# A nanobody against a Labilithrix DUF2199 protein

The target was a DUF2199 domain-containing protein from Labilithrix, or possibly one domain of it. The binding site lay across several strands, with neighbouring loops and a helix, and offered aromatic, aliphatic and charged side chains.

Target sequence: MAFRCTACDADHEALPDLGMRAPDPYLAVPEDERAARTTFSEDRCTVEDDDGVHYFVRGVLYIPIHGQDEPFGLGVWVSQSRTNYERYERNEDMEPTFGWLVNRIGHYAEDTLLLKTRVHFHGGTSRPTFELEPTAHPLALDQRCGISLARAWEIVHRYLPN

Starting nanobody: QVQLVESGGGLAKPGGSLRLSCVATGTDGRIVRAGWYRQAPGKDRELVAEINLFRLTLYADSVKGRFTISRDDAKNAVYLQMSDLKSEDTAVYYCNIRMPEDPDEFVPDGSYWGQGTRVTVSS

Folding the sequences together gives this model.
């Protein structure tokens, strides 16, 4: 549960709800163009380009931790169709949808951008959860097979570098 | 059934420009990821530029600032604008396009290659 962070020499109480602040397509928009081309909130994002508008939602990619009841949760962003994005905005009941993972996750050597996900909506104020396509990609393997507690803390260090 | 039609190669002088085009036909699928690769005689094929469906791009260091990749989804086309051409850009250029093989979203994307278009840069 609690651990001492070797990077900042501080104790941490529990794994934080951390992850990617924004979808990579949002970050690729020059800062002086963002007001005109994007909308951005804690849980939703739109990005306009020459082909129209792209829609993104933030949720949690849960990875089991060996020997623990609580999984490791990583906040990431996935794409949605306009229709499904708007239904999510309206807090409608939704069957699972499809989404592309739109974050390059730095602690994986193989690129995570555009991994396919099944998106599960839980209603109310609950964030969506993401189930990766069962491929040989290391992130997909980690989600299916779990990771060690030591590995989970290594990952936390990358998101709490302070 | 998917067919890639490449065009725009040819002879150019150093400092000149060419625009390569790659159009996917025989499909109503979307281009998920596309790129241009090149192969000079006696060398391995190398990535030149890549673009995905969210217009995130990647360029080889040797072409950064000189080449621009773009896409036109209405035409199912990918373009490489080549400027400030150099003799070391001489190669056969290949288009690679990835798109769904099947409407099922969890099926792997297909990978399709063009037959190549030659670019020669000489004084």
């Amino acid at each position: 549960m609690a651990f001492r962070c070797t990077a900042c020499d501080a104790d941490h109480e529990a794994l934080p709800d951390l992850g990617m602040r924004a979808p990579d397509p949002y970050l690729a928009v020059p800062e002086d163009e963002r007001a005109a081309r994007t909308t951005f909130s804690e849980d939703r994002c739109t990005v306009e380009d020459d082909d129209g508008v792209h829609y993104f939602v933030r949720g949690v990619l849960y990875i089991p931790i060996h020997g623990q009841d609580e999984p490791f949760g990583l906040g990431v962003w996935v794409s949605q169709s306009r229709t499904n994005y708007e239904r999510y905005e309206r807090n409608e009941d939704m069957e699972p949808t499809f989404g592309w993972l739109v974050n390059r996750i730095g602690h994986y050597a193989e690129d995570t951008l555009l991994l396919k996900t099944r998106v599960h909506f839980h209603g109310g104020t609950s964030r969506p959860t993401f189930e990766l396509e069962p491929t040989a990609h290391p992130l997909a393997l980690d989600q299916r097979c779990g990771i060690s507690l030591a590995r989970a803390w290594e990952i936390v260090h990358r998101y709490l570098p302070n | 059934q998917v067919q890639l039609v490449e065009s725009g190669g040819g002879l150019a002088k150093p400092g000149g420009s060419l625009r390569l085009s790659c159009v996917a036909t025989g499909t109503d699928g979307r281009i998920v990821r596309a790129g241009w690769y090149r192969q000079a005689p006696g060398k391995d094929r190398e990535l030149v530029a890549e673009i995905n469906l969210f217009r995130l791009t990647l360029y080889a260091d040797s072409v950064k600032g000189r080449f621009t990749i773009s896409r036109d989804d209405a035409k199912n086309a990918v373009y490489l604008q080549m400027s400030d051409l150099k003799s070391e850009d001489t190669a056969v250029y290949y288009c690679n396009i990835r798109m769904p093989e099947d409407p099922d979203e969890f099926v792997p994307d297909g990978s399709y290659w063009g037959q190549g278009t030659r670019v020669t840069v000489s004084s």

Every structure and binding effect here came from computational prediction, and none should be taken as an experimental finding. Residues are numbered sequentially along each chain, without an antibody numbering scheme. Each trial was compared with the best design up to that point, which we will call the parent sequence.

## Trial 1: F54Y

We begin in the binder's CDR2, where Phe54 sat among target Pro25, His54, Phe56, Ser79, Trp100, Val102 and Leu114. F54Y rendered the binder no more or less sticky in the prediction, and was not kept. Tyrosine lost Ser79 and Trp100 but held the rest, so this largely hydrophobic pocket apparently tolerated a hydroxyl without rewarding it.

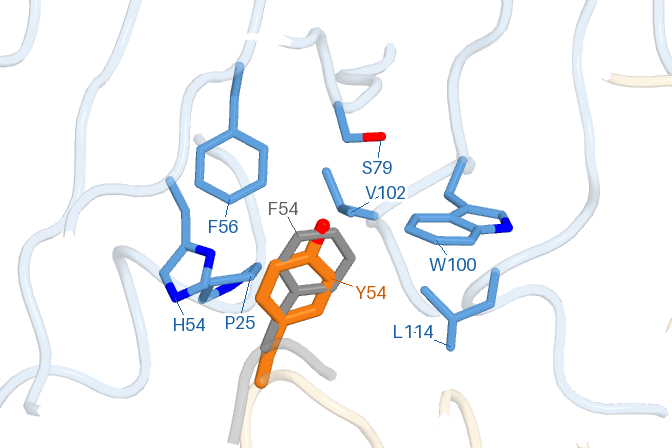
F54Y beside target Pro25, His54, Phe56 and Trp100, with the old side chain gray, the new one orange and target residues blue. Dashes in these pictures mark polar contacts in a single prediction; the text follows the consensus of the predictions, so the two can differ.

## Trial 2: F106E

In CDR3, binder Phe106 lay against target Phe98, Lys116, Thr117, Arg118 and Glu133. Predicted binding was evaluated for F106E, which neither helped nor hurt, so phenylalanine stayed. Glutamate only grazed target Trp100 and Lys116. The contacts do not explain why losing so much packing cost so little.

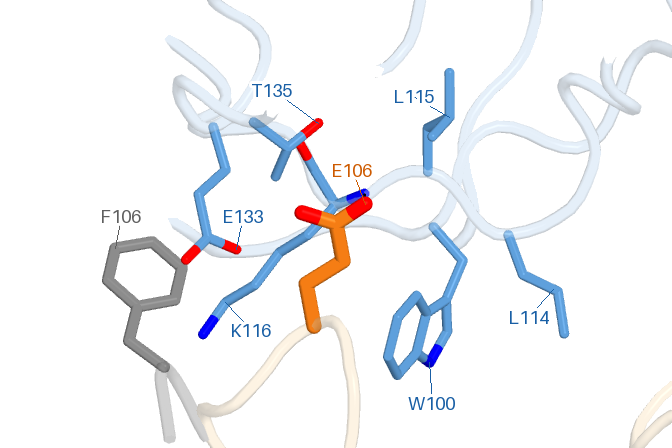
F106E near target Trp100, Lys116 and Glu133, with the old binder laid onto the new pose.

## Trial 3: R55N

Binder Arg55, in CDR2, formed salt bridges with target Asp49 and Asp51. R55N pushed predicted binding upward and gave us a new parent sequence. Asparagine hydrogen-bonded to both aspartates, while the binder's framework Arg71 gained a salt bridge with Asp51. A shorter side chain may have let Arg71 reach this acidic loop, preserving a charge pair from another position.

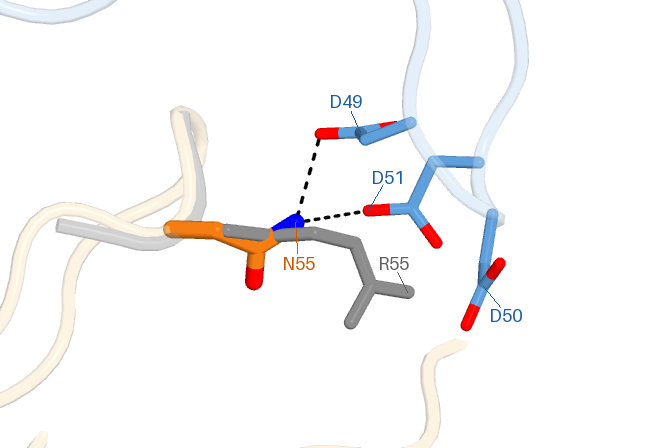
R55N beside target Asp49, Asp50 and Asp51.

## Trial 4: E105S/F106D

Binder Glu105 rested on target Phe98 and made a backbone hydrogen bond to Lys116, next to Phe106 and its patch. The E105S/F106D variant was modelled as a weaker binder than the parent sequence and was dropped. Ser105 found no stable contact, Asp106 only brushed target Trp100, and binder Val107 lost its backbone bond to Lys116. The pair probably loosened CDR3 from that strand.

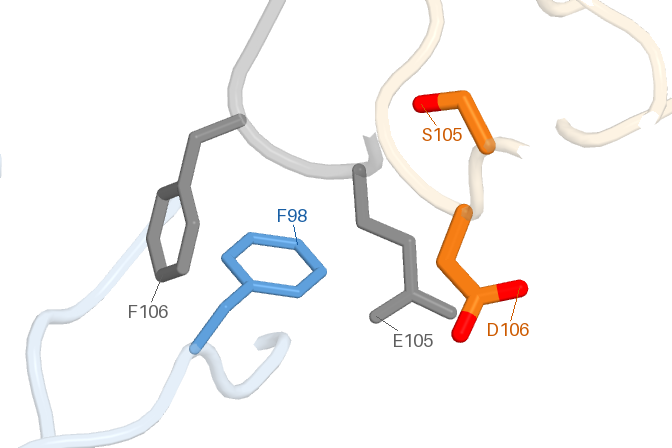
E105S/F106D near target Phe98, with the old binder laid onto the new pose.

## Trial 5: F106H/D109Y

This trial replaced binder Phe106 together with Asp109, the salt-bridge partner of target Lys116. F106H/D109Y left the binder far less sticky in the prediction and was discarded. His106 scarcely reached target Lys116 and Glu133, while Tyr109 settled on Trp100. Giving up both packing and a charge pair plausibly outweighed that new contact, though we cannot divide the cost between the substitutions.

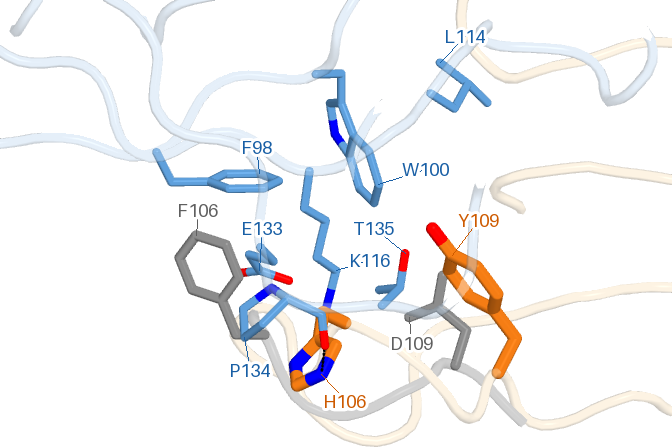
F106H/D109Y among target Phe98, Trp100, Lys116 and Glu133.

## Trial 6: F106G/V107F

Here the ring moved one position along CDR3, from 106, where it covered the target's Phe98 patch, to 107, where valine's backbone bonded to Lys116. When modelled, F106G/V107F hurt binding badly and was set aside. Both new residues made only glancing contacts, and the backbone bonds from binder positions 105 and 107 disappeared. Neighbouring side chains often point in different directions, which may be why one ring could not replace the other.

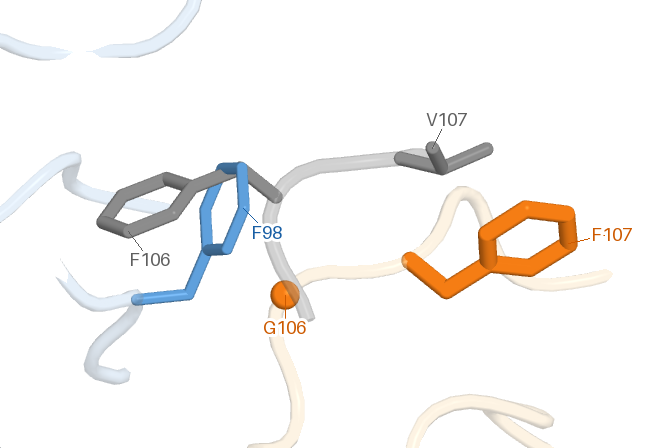
F106G/V107F near target Phe98, with the old binder laid onto the new pose.

## Trial 7: R33D/F54Y

Binder Arg33, in CDR1, hydrogen-bonded to the backbone of target Leu113, while Phe54 filled its pocket. R33D/F54Y drove predicted binding sharply downward and was not kept. The pose shifted, Asp33 lay against target Trp100, and Tyr54 retained only Ser79 and Trp100. Since F54Y alone had been neutral on an earlier parent sequence, suspicion falls on the charge reversal or the combination. Aspartate cannot donate arginine's hydrogen bond.

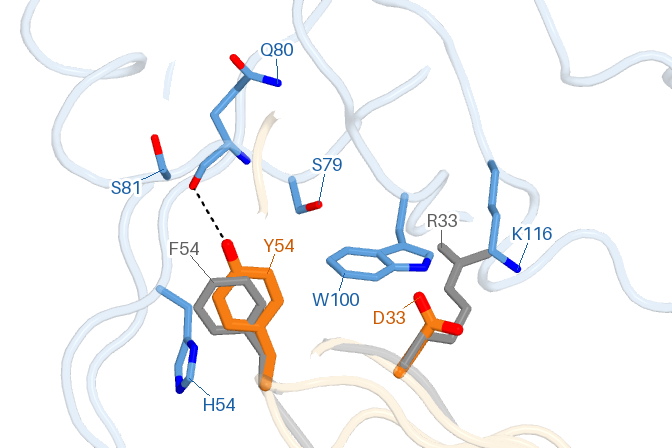
R33D/F54Y near target Ser79, Trp100 and Lys116, with the old binder laid onto the new pose.

## Trial 8: L53H

Binder Leu53, in CDR2, touched target Trp100 and Leu114. The L53H variant came out as the weaker predicted binder, so leucine stayed. Histidine kept Trp100 but lost Leu114, suggesting that a flat, polar ring fitted this greasy surface less well than a branched hydrocarbon.

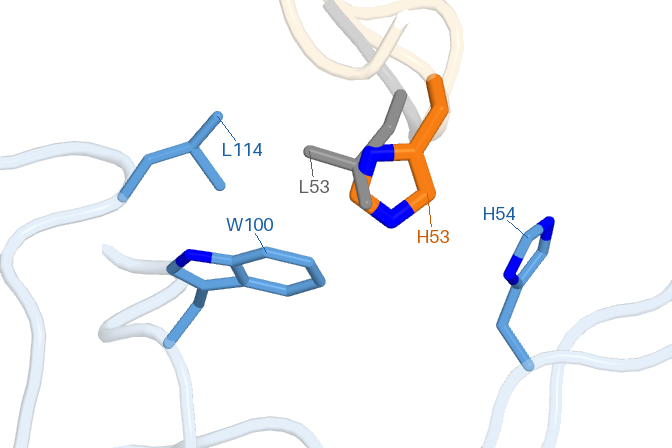
L53H beside target His54, Trp100 and Leu114.

## Trial 9: P103L

Binder Pro103, in CDR3, had no lasting contact with the target. P103L left the modelled binder about as sticky as before and was not adopted. Leucine reached target Trp100, but binder Glu105 lost its hold on Phe98 and Lys116, and Asn55 lost its bond to Asp51. Gains and losses may have cancelled.

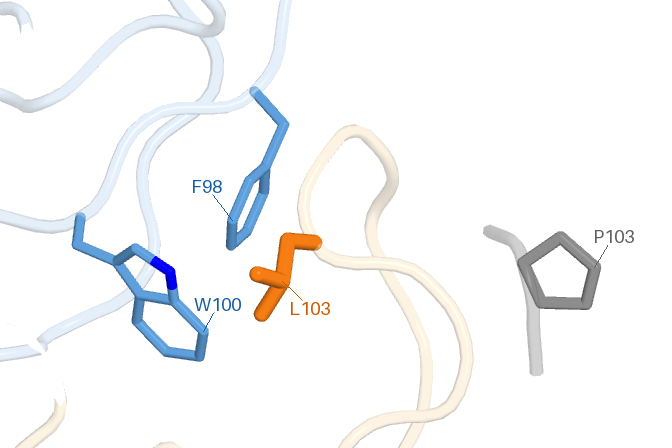
P103L near target Phe98 and Trp100, with the old binder laid onto the new pose.

## Trial 10: F106V

We return to binder Phe106, still against target Phe98 and the stretch from Lys116 to Arg118. On evaluation, F106V hurt predicted binding and was dropped. Valine made no persistent contact, and binder Glu105 also came away from the target. Lost packing is a tempting explanation, but it must be incomplete, because glutamate had shed that packing without penalty on an earlier parent sequence.

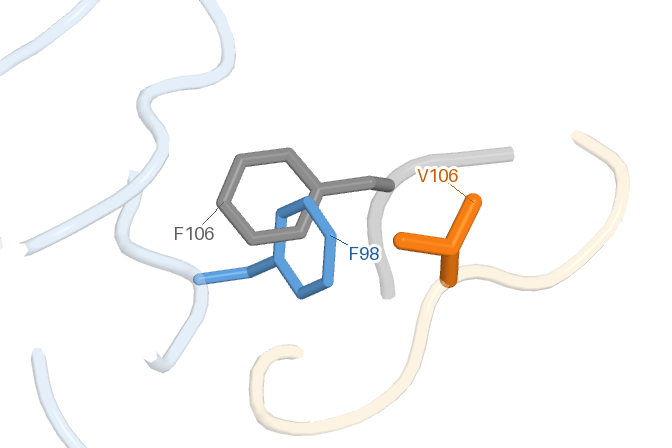
F106V near target Phe98, with the old binder laid onto the new pose.

## Trial 11: V107G

Binder Val107 held target Lys116 through a backbone hydrogen bond. Basically, V107G raised predicted binding, and it joined R55N in the parent sequence. Glycine kept that bond and added another to target Glu133, although binder Asn55 let go of Asp51. With the backbone doing the work, removing the side chain probably let the loop settle more comfortably.

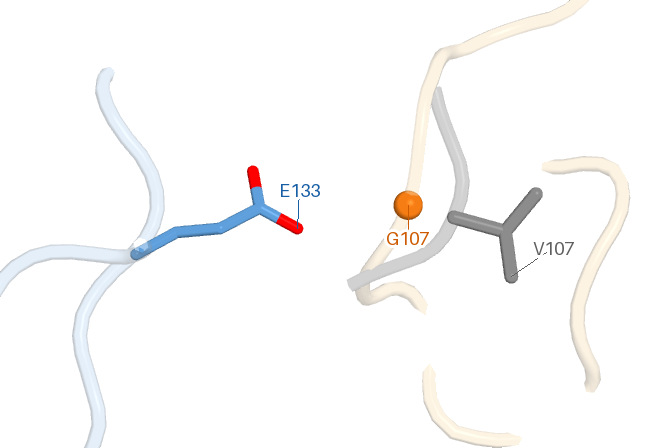
V107G beside target Glu133.

## Trial 12: L58N/P100T

Neither binder Leu58, in CDR2, nor Pro100, in CDR3, made steady contact with the target. The L58N/P100T variant was predicted to be the stronger binder, and both substitutions were carried forward. Asn58 stayed clear of the target, and Thr100 only skimmed target Trp100.

The larger changes came elsewhere. Binder Arg33 gained a salt bridge with target Asp111, Pro103 a backbone bond to Trp100, and Asp104 a contact with Ser81. Meanwhile, the backbone bonds from binder Glu105 to Lys116 and from Gly107 to Glu133 were lost. The loops may have rearranged favorably, but neither substitution was tested alone.

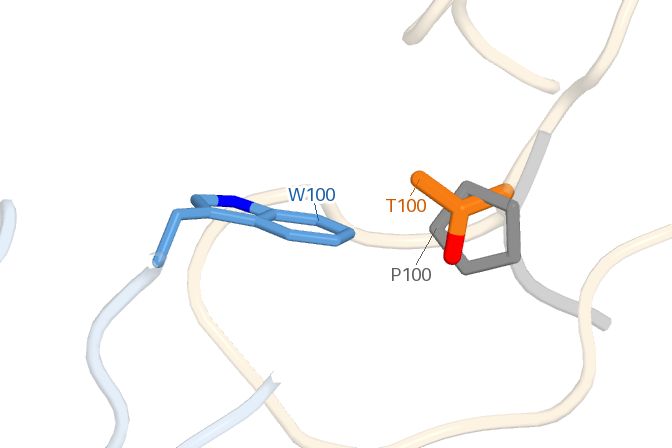
P100T beside target Trp100.

## Trial 13: D109N

Binder Asp109 still paired with target Lys116. D109N made the binder less sticky in the prediction, so aspartate stayed. Asparagine offered a hydrogen bond in place of the salt bridge, and binder Pro103 and Asp104 lost their recent contacts. Because the two side chains are so similar in shape, the negative charge probably mattered.

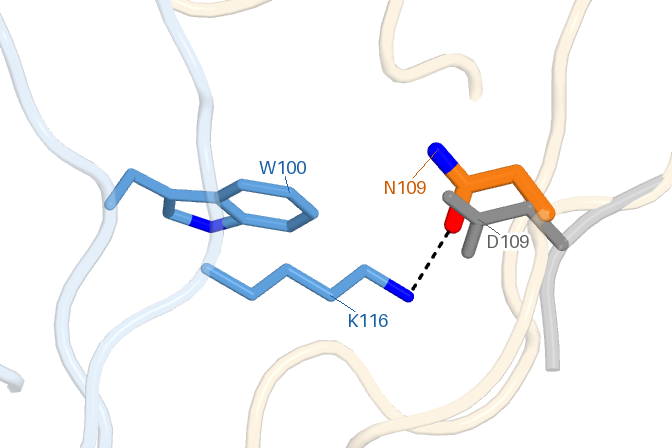
D109N beside target Trp100 and Lys116.

## Trial 14: L56F/F106K

Binder Leu56 nestled against target Asp24, Pro25 and Leu113, while Phe106 covered its usual patch. Modelling showed that L56F/F106K hurt binding severely, and it was discarded. Binder Phe56 added target Ala28, but Lys106 kept only Phe98, and binder Arg33 lost its salt bridge. The larger ring may have displaced CDR2, or lysine may have been unwelcome near target Lys116 and Arg118. The trial cannot separate these possibilities.

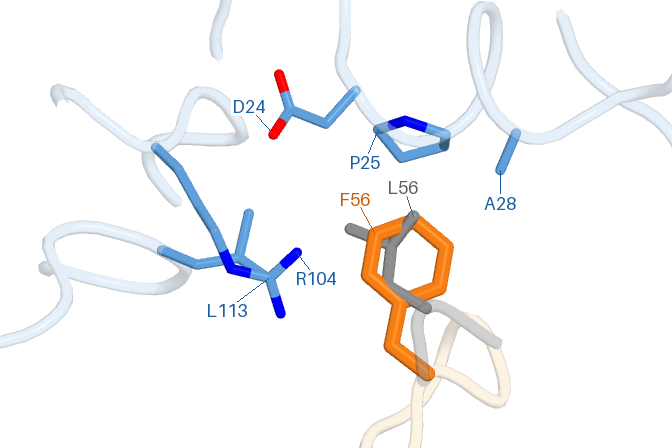
L56F beside target Asp24, Pro25, Ala28 and Leu113.

## Trial 15: N55D

Binder Asn55 was now hydrogen-bonded to target Asp49 alone. N55D moved predicted binding essentially nowhere, and asparagine stayed. Aspartate put a like charge near Asp49, yet no penalty was apparent. This fits the idea that shortness mattered more than charge here.

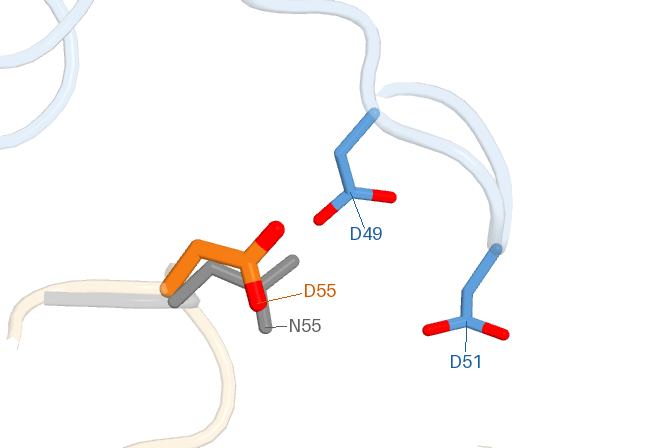
N55D beside target Asp49 and Asp51.

## Trial 16: E105S

By this point, binder Glu105 only brushed target Phe98. The E105S variant was computed to be neither stronger nor weaker and was not adopted. Serine made the same faint contact, so this side chain probably contributed little in the current pose.

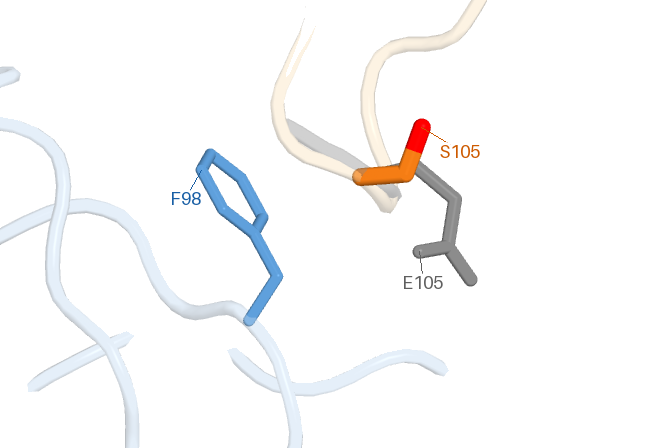
E105S beside target Phe98.

## Trial 17: G107E

Binder Gly107 held target Lys116 through its backbone. G107E rendered the modelled binder far less sticky, and glycine stayed. Glutamate formed a salt bridge with Lys116, but the backbone bond vanished, and binder Val32 and Pro103 both lost target Trp100. As the valine comparison also suggested, a side chain here seemed to obstruct the loop's fit, even one of complementary charge.

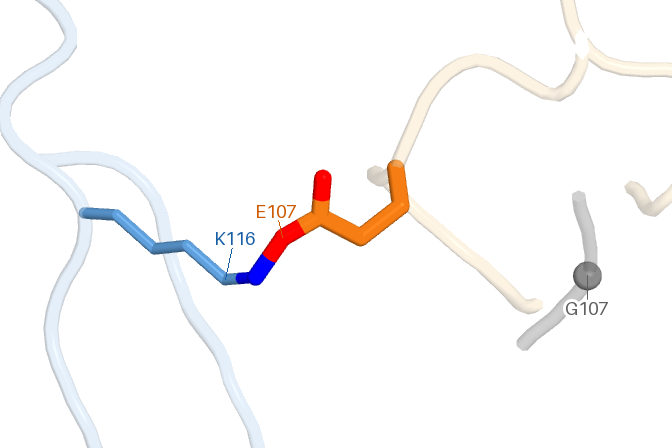
G107E beside target Lys116, with the old binder laid onto the new pose.

## Trial 18: P103L/G110Y

Binder Pro103 bonded to target Trp100 through its backbone, while Gly110 had no regular partner. In the prediction, P103L/G110Y neither helped nor hurt binding, and the parent sequence stood. Leu103 kept the backbone bond and Tyr110 found no stable contact, so the extra bulk apparently added nothing useful.

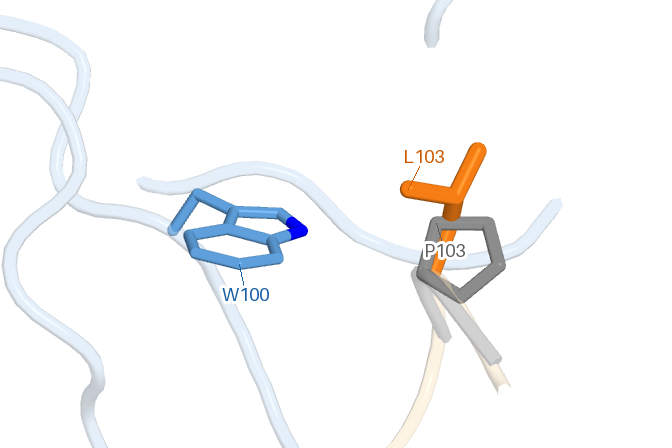
P103L beside target Trp100.

## The resulting design

The best design overall came from trial 12 and carried R55N, L58N, P100T and V107G. It was predicted to bind far better than the starting nanobody, with a confidently modelled interface.

Final sequence: QVQLVESGGGLAKPGGSLRLSCVATGTDGRIVRAGWYRQAPGKDRELVAEINLFNLTNYADSVKGRFTISRDDAKNAVYLQMSDLKSEDTAVYYCNIRMTEDPDEFGPDGSYWGQGTRVTVSS

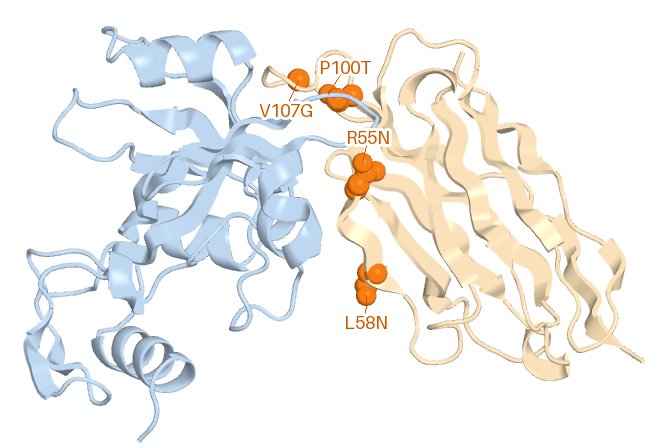
The whole final complex, with the target pale blue, the binder pale orange and side chains that differ from the start as orange spheres.

## What this target wants from a binder

The predictions favored a hydrophobic centre. Binder position 54 carried an aromatic ring in the pocket around target Phe56, Trp100 and Leu114, flanked by Val32, Leu53 and Leu56, and leucine beat histidine at 53. Phenylalanine remained the safest choice at binder position 106, although glutamate was tolerated once.

Around that centre, the models favored binder Arg33 facing target Asp111 and Leu113, a short polar residue at 55 with Arg71 reaching target Asp51, and a negative charge at 109 facing target Lys116. Binder position 107 did best as glycine, bonding through its backbone. Asn58 and Thr100 were supported only as a pair, while the side chains at 103, 105 and 110 seemed to matter little.

The predictions argued against bulk at 107, neutralizing 109, and the paired substitutions that removed Phe106 or Arg33. A new salt bridge or ring contact was no guarantee of better predicted binding when the surrounding loops lost their hold.